Editing a nanobody against a putative Escherichia coli chaperone

Target, a putative chaperone protein from Escherichia coli: MGQGDAMYELGKYYLTNNDDPENNAEAIQWLTGAAQRGRIEAIFLLAEMYLYGTKDIAKDENHALHWYEKATRLGSTEAQHQTAAMYAQGTGTKIDNKQAWMWLTIAGNNNPWIEKDALRCLMSEQDIQDAEQTAANCKRLLRI

Starting nanobody: EVQLVESGGGLVQAGGSLRLSCVASGIRYNYFRQAWYRQPPGNERDWVATIFHDNTEYADSVKGRFTVSRDNAKNTLYLQMNSLEPEDTATYYCWDRLNEIWGQGTLVTVSS

Computed backbone of the complex, before any changes:
Amino acid sequence: MGQGDAMYELGKYYLTNNDDPENNAEAIQWLTGAAQRGRIEAIFLLAEMYLYGTKDIAKDENHALHWYEKATRLGSTEAQHQTAAMYAQGTGTKIDNKQAWMWLTIAGNNNPWIEKDALRCLMSEQDIQDAEQTAANCKRLLRI
Amino acid sequence: EVQLVESGGGLVQAGGSLRLSCVASGIRYNYFRQAWYRQPPGNERDWVATIFHDNTEYADSVKGRFTVSRDNAKNTLYLQMNSLEPEDTATYYCWDRLNEIWGQGTLVTVSS
Repeated sequence: MGQGDAMYELGKYYLTNNDDPENNAEAIQWLTGAAQRGRIEAIFLLAEMYLYGTKDIAKDENHALHWYEKATRLGSTEAQHQTAAMYAQGTGTKIDNKQAWMWLTIAGNNNPWIEKDALRCLMSEQDIQDAEQTAANCKRLLRI
Repeated sequence: EVQLVESGGGLVQAGGSLRLSCVASGIRYNYFRQAWYRQPPGNERDWVATIFHDNTEYADSVKGRFTVSRDNAKNTLYLQMNSLEPEDTATYYCWDRLNEIWGQGTLVTVSS
């Protein structure tokens, strides 16, 4: 078991064996360490805490996007869909339809939050071609 | 052992309503993401609705007709489905991020 896996299991243990389920300070420490080491499940738990806010973490959509982008580059299809949606909707970032299109292209068309056809209405053909070329390059370089 | 058990599925006529339940055993309060998905016959599993803390999100196809909620004291996730259409026919699954598990599914059939 790698160090990130052990940190994730400790973080989960504190989340599930906490007498005060709204107090997650110890869990957050371990989950942050696991997320920093690329444990995707820890990244998702931490990103969700930032996205909506908890007692222990103030809502910060930009910080949530940072974590989702890490999981995205590690090849998580779920994170790729989440990141695409955040760029298309301007959540934690300025709207960036080219980034959204790029990640939709890599992850596939079944995004639960945005549809590629709707996004196409907001983009020029050159923007789409640029985003698709970037997607192909990213797939090759990240081996995803 | 943590398990999710869905219930409340069945046969209903178009325009009718059903309430699905997903009971989580082996956990206490859960404020993390939980979701409903559905798998229509012969198709892939599609997202339906999500809840995290007090925030809810819905697929466009179910907005205004479906409501997700949860009762943390009972560790139960609900999906209230109103104005059901034949296109809502599917096996419905609950999913829990914290425990990384799916339920076994409950079949909903909406007849014309």

The site is mostly helical. The target offers a hydrophobic patch (Leu15, Phe44, Leu45, Met49), the acidic Glu48 and Glu78, and the aromatic rings of Tyr52 and, on a loop, Trp113. Numbering runs sequentially along each chain and follows no antibody scheme.

The structures here are computed, so every effect on binding is a prediction rather than a measurement. Each mutant makes one edit to the running best, initially the starting nanobody.

1. What does Phe32Leu do in the binder's CDR1? Result: It is predicted to weaken binding greatly. Phe32 rests against the target's Leu15, Leu45 and Met49, whereas the mutant cannot be placed reliably on the target. Leucine is also hydrophobic, so the size or flatness of the ring probably matters. Phe32 stays.

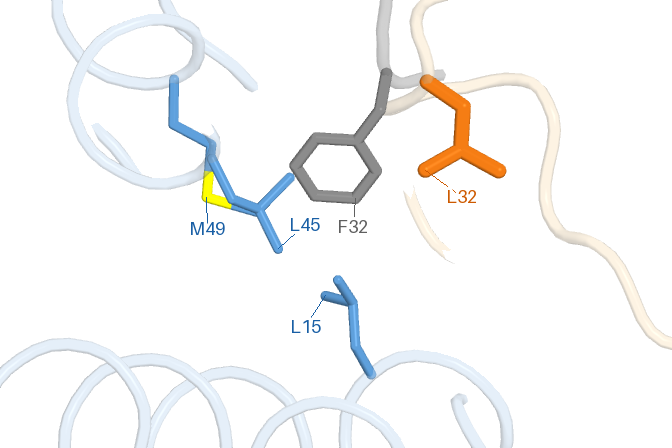
Phe32Leu, with the old side chain in gray, the new one in orange and the target's Leu15, Leu45 and Met49 in blue. Only one of the repeated predictions is pictured each time, with dashes for its possible hydrogen bonds; the text counts only contacts that most of the models share.

2. How does Arg33Tyr fare next door? Result: The modelled interaction gets far weaker. Arg33 forms a salt bridge with the target's Glu48, and with tyrosine no convincing bound arrangement emerges. A neutral ring presumably cannot replace a positive charge against this acidic surface. Arg33 remains.

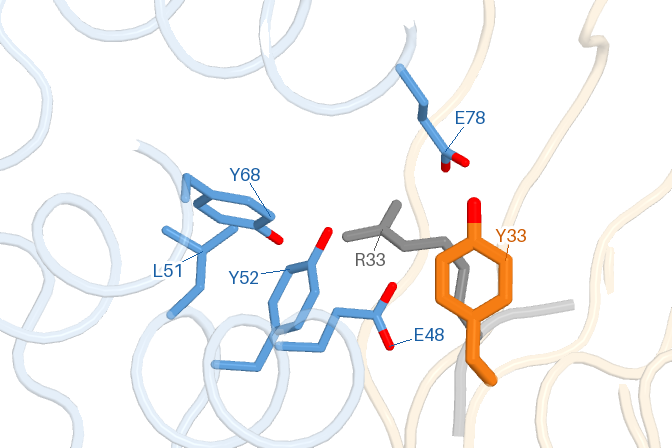
Arg33Tyr, shown with target residues including Glu48, Tyr52 and Glu78.

3. What follows when Phe52Val shrinks a CDR2 side chain? Result: The edit is expected to enhance affinity. Valine gives up phenylalanine's contact with the target's Met49 but still meets Glu48 and Tyr52. Elsewhere, binder Phe32 gains packing against target Glu48 as binder Arg97 loses it, and binder His53 reaches target Tyr52. The smaller residue may let its neighbors settle more closely. This mutant becomes the running best.

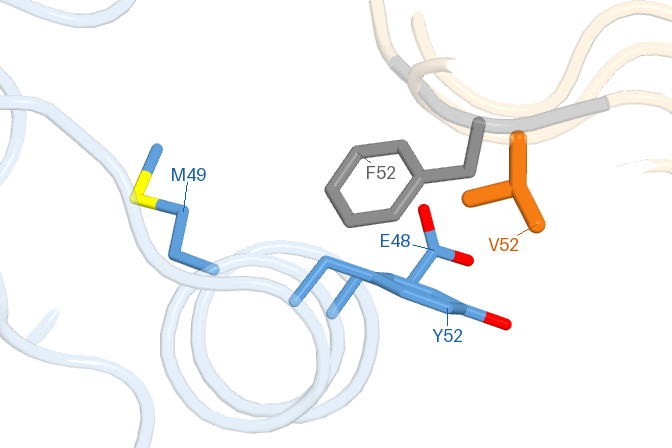
Phe52Val beside the target's Glu48, Met49 and Tyr52.

4. Does removing a CDR2 charge with Glu57Met matter? Result: Predicted binding is essentially unchanged. Glutamate's hydrogen bond to the target's Trp113 gives way to methionine packing against the same residue, apparently an even trade. The edit is not kept.

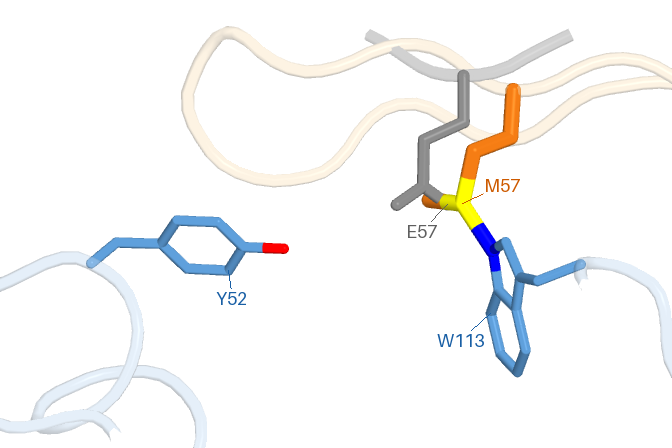
Glu57Met with the target's Tyr52 and Trp113.

5. What happens when Arg97Ala trims a CDR3 side chain? Result: This is predicted to destabilize the complex severely. Arg97 lies against the target's Phe44 and Leu45 and forms salt bridges with Glu48 and Glu78. The alanine mutant has no trustworthy placement, plausibly because a methyl group supplies neither the reach nor the charge. Arg97 is retained.

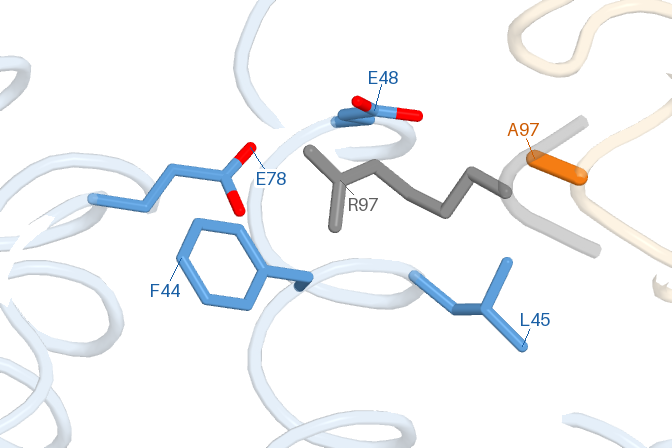
Arg97Ala among the target's Phe44, Leu45, Glu48 and Glu78.

6. How does a larger ring, Phe32Trp, suit CDR1? Result: It is computed to be highly unfavorable. Tryptophan still touches the target's Leu15 and Met49, but exchanges Leu45 and Glu48 for Asn24 and Thr54. Binder Arg33 gains packing against target Glu48 but loses its backbone hydrogen bond there. Together with the leucine mutant, this suggests a space closely matched to phenylalanine, which stays.

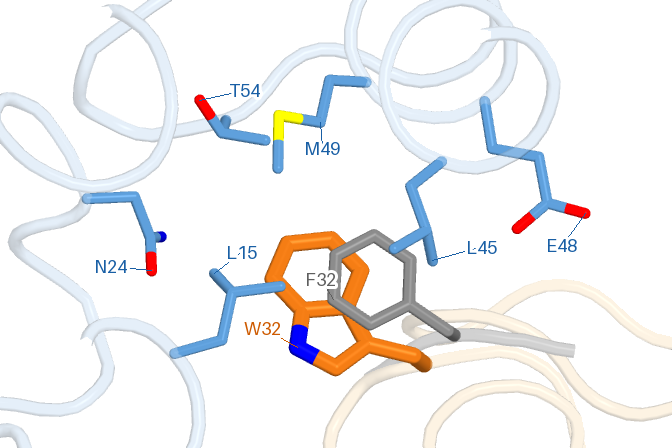
Phe32Trp with the target's Leu15, Asn24, Leu45, Glu48, Met49 and Thr54.

7. What comes of adding a positive charge to CDR1 with Tyr29Arg? Result: Expected affinity stays about level. Tyrosine touches the target's Asp19 and Pro21, while arginine touches only Pro21 and makes no salt bridge with the nearby aspartates. The running best is unchanged.

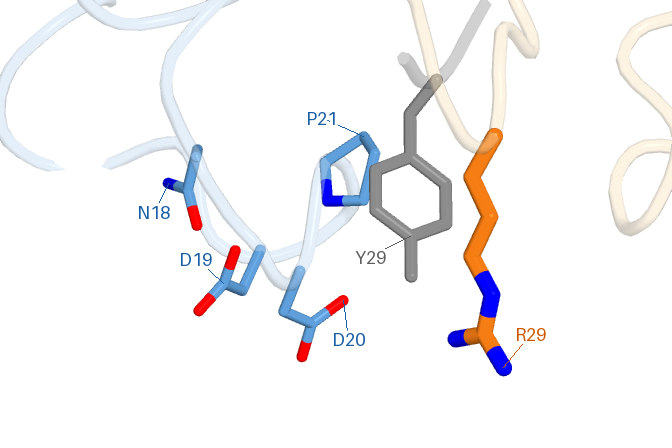
Tyr29Arg near the target's Asn18, Asp19, Asp20 and Pro21.

8. What if Glu57Gly removes a CDR2 side chain altogether? Result: The modelled interaction gets stronger. The hydrogen bond to the target's Trp113 disappears, and glycine only grazes Pro112 and Trp113. However, the binder's Arg33, Trp47 and Thr50 gain packing against the target's Glu78, Asn110 and Trp113, respectively. Since methionine made little difference, the benefit probably comes from added room or flexibility more than from losing the charge. Gly57 is carried forward.

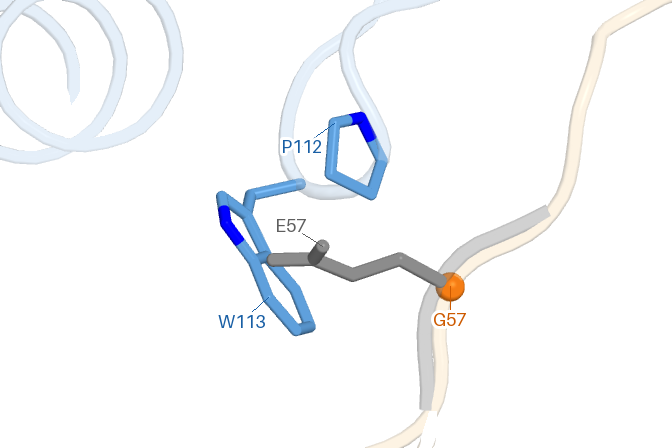
Glu57Gly by the target's Pro112 and Trp113, with the old binder overlaid on the new pose.

9. And what does glycine do elsewhere in CDR2, as His53Gly? Result: It is expected to reduce affinity. Histidine leans against the target's Tyr52, which glycine scarcely reaches. The lost ring contact is a likely cause, though a looser loop could contribute. His53 stays.

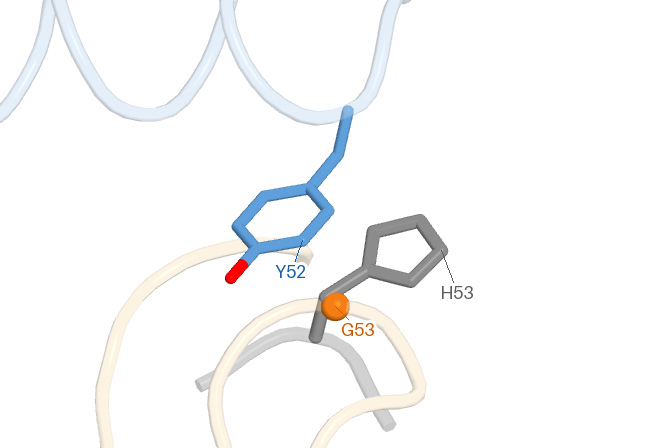
His53Gly next to the target's Tyr52.

10. How does Asn55Asp, which changes charge with little change in shape, fare in CDR2? Result: It is predicted to strengthen binding. Like asparagine, aspartate hydrogen-bonds to the target's Tyr52 and packs against it, and it also meets Trp113. Binder Arg28 loses a hydrogen bond to the backbone of target Asn18, and binder Tyr31 loses its bond to target Asn24. The added packing, or a better hydrogen-bond acceptor, may outweigh those losses. Asp55 joins the running best.

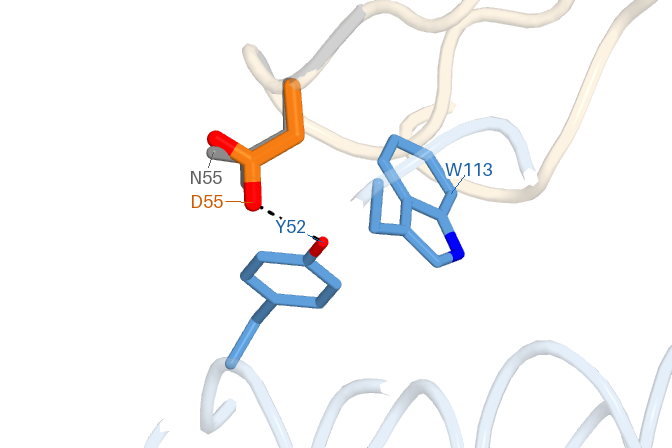
Asn55Asp with the target's Tyr52 and Trp113.

11. What about a hydrophobic residue at that position, Asp55Leu? Result: The edit is expected to reduce affinity sharply. Leucine still touches the target's Tyr52, but loses the hydrogen bond and the Trp113 contact. Binder Arg97 also stops packing against target Glu48. Asparagine and aspartate can both accept a hydrogen bond, which seems important here. Asp55 remains.

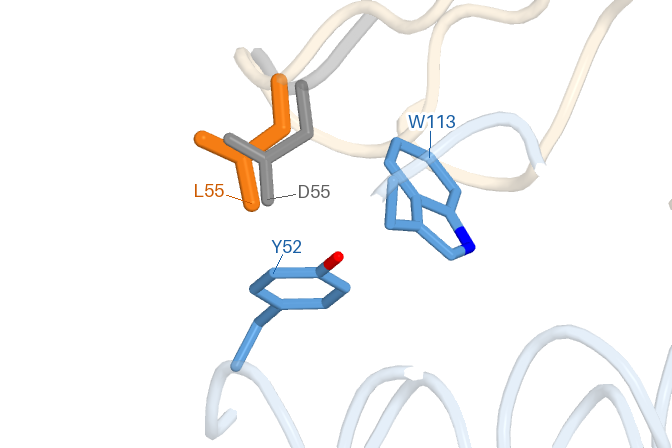
Asp55Leu alongside the target's Tyr52 and Trp113.

12. What does Arg97His do in CDR3? Result: It is predicted to weaken binding drastically. Arginine engages the target's Phe44, Leu45, Glu48 and Glu78, while histidine holds no consistent contact. Binder Asp55 also loses touch with target Trp113. Being shorter and mostly neutral, histidine probably shares alanine's shortcomings. Arg97 stays.

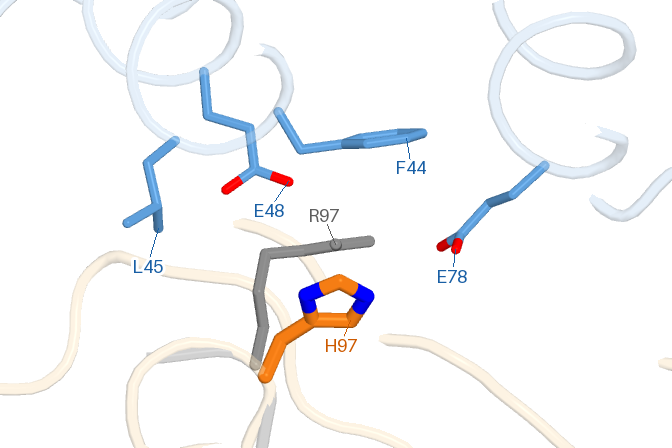
Arg97His with the target's Phe44, Leu45, Glu48 and Glu78.

13. What follows from adding a ring to CDR2 with Thr50Phe? Result: The edit is computed to be roughly neutral. Threonine only brushes the target's Trp113, whereas phenylalanine packs against Pro112 and Trp113. The binder's Val52 and Asp55 lose their contacts with that tryptophan, so gains and losses may cancel. Thr50 is kept.

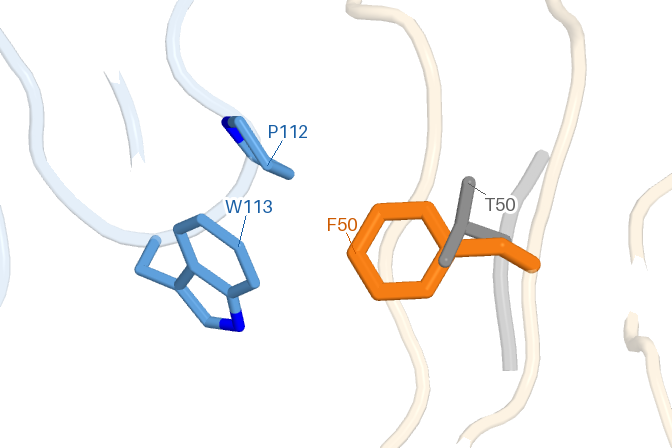
Thr50Phe beside the target's Pro112 and Trp113.

14. Does lengthening a CDR2 side chain with Ala59Arg make a difference? Result: The complex's predicted stability hardly moves. Arginine lies against the target's Asn110, which alanine only skims, while binder Tyr31 loses contact with target Thr54. Ala59 stays.

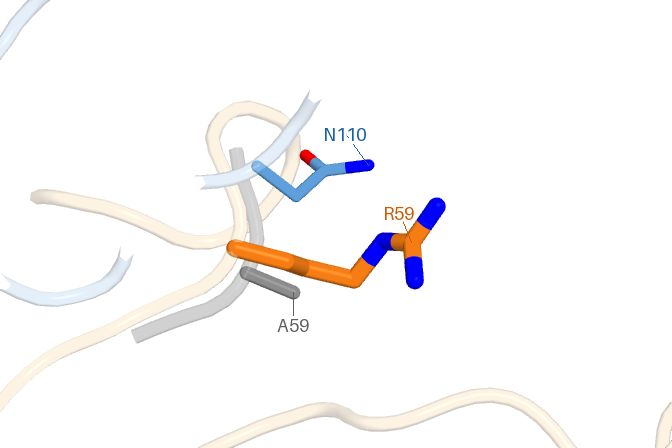
Ala59Arg near the target's Asn110.

15. What happens when Tyr31Thr removes a ring from CDR1? Result: The modelled interaction is about as strong as before. Tyrosine rests on the target's Thr54, while threonine makes no lasting contact, and binder Arg97 loses its packing against target Glu48. These particular contacts appear to contribute little. The edit is not carried forward.

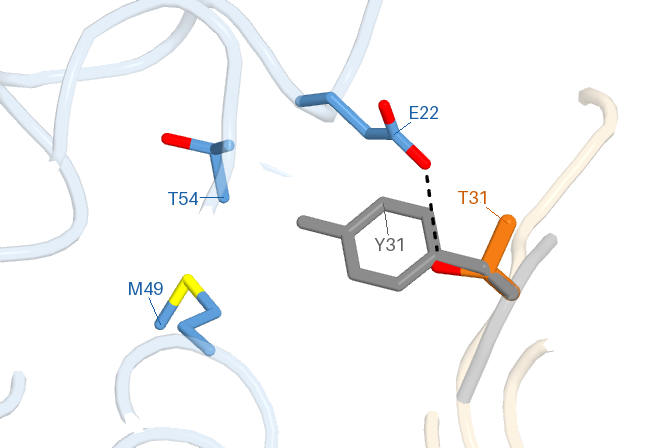
Tyr31Thr with the target's Glu22, Met49 and Thr54.

The overall best is mutant 10, which combines Phe52Val, Asn55Asp and Glu57Gly and is predicted to bind far more strongly than the starting nanobody, with a confidently modelled interface.

Its sequence: EVQLVESGGGLVQAGGSLRLSCVASGIRYNYFRQAWYRQPPGNERDWVATIVHDDTGYADSVKGRFTVSRDNAKNTLYLQMNSLEPEDTATYYCWDRLNEIWGQGTLVTVSS

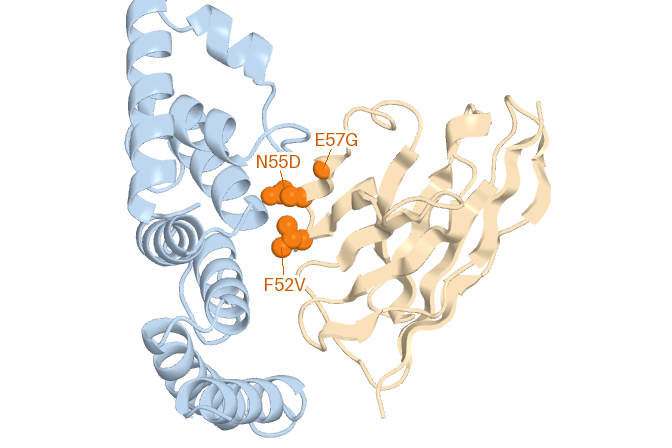
The final complex, with the target in pale blue, the binder in pale orange and side chains that differ from the start as orange spheres.

So what does this target want from a binder? The predictions favor phenylalanine at binder position 32, against the target's Leu15, Leu45 and Met49, and arginines at 33 and 97, paired with the target's Glu48 and Glu78. Around the target's Tyr52 and Trp113, they favor a CDR2 with compact valine at 52, a histidine ring at 53, hydrogen-bonding aspartate at 55 and glycine at 57. The binder's Trp47, Asp60, Lys63, Leu98 and Glu100 also contact the target, but their preferences are untested.

Binder positions 29, 31, 50 and 59 tolerate the edits tried, without clear gain. The predictions argue against resizing Phe32, replacing Arg33 or Arg97, stripping the ring from position 53, or putting a purely hydrophobic side chain at 55.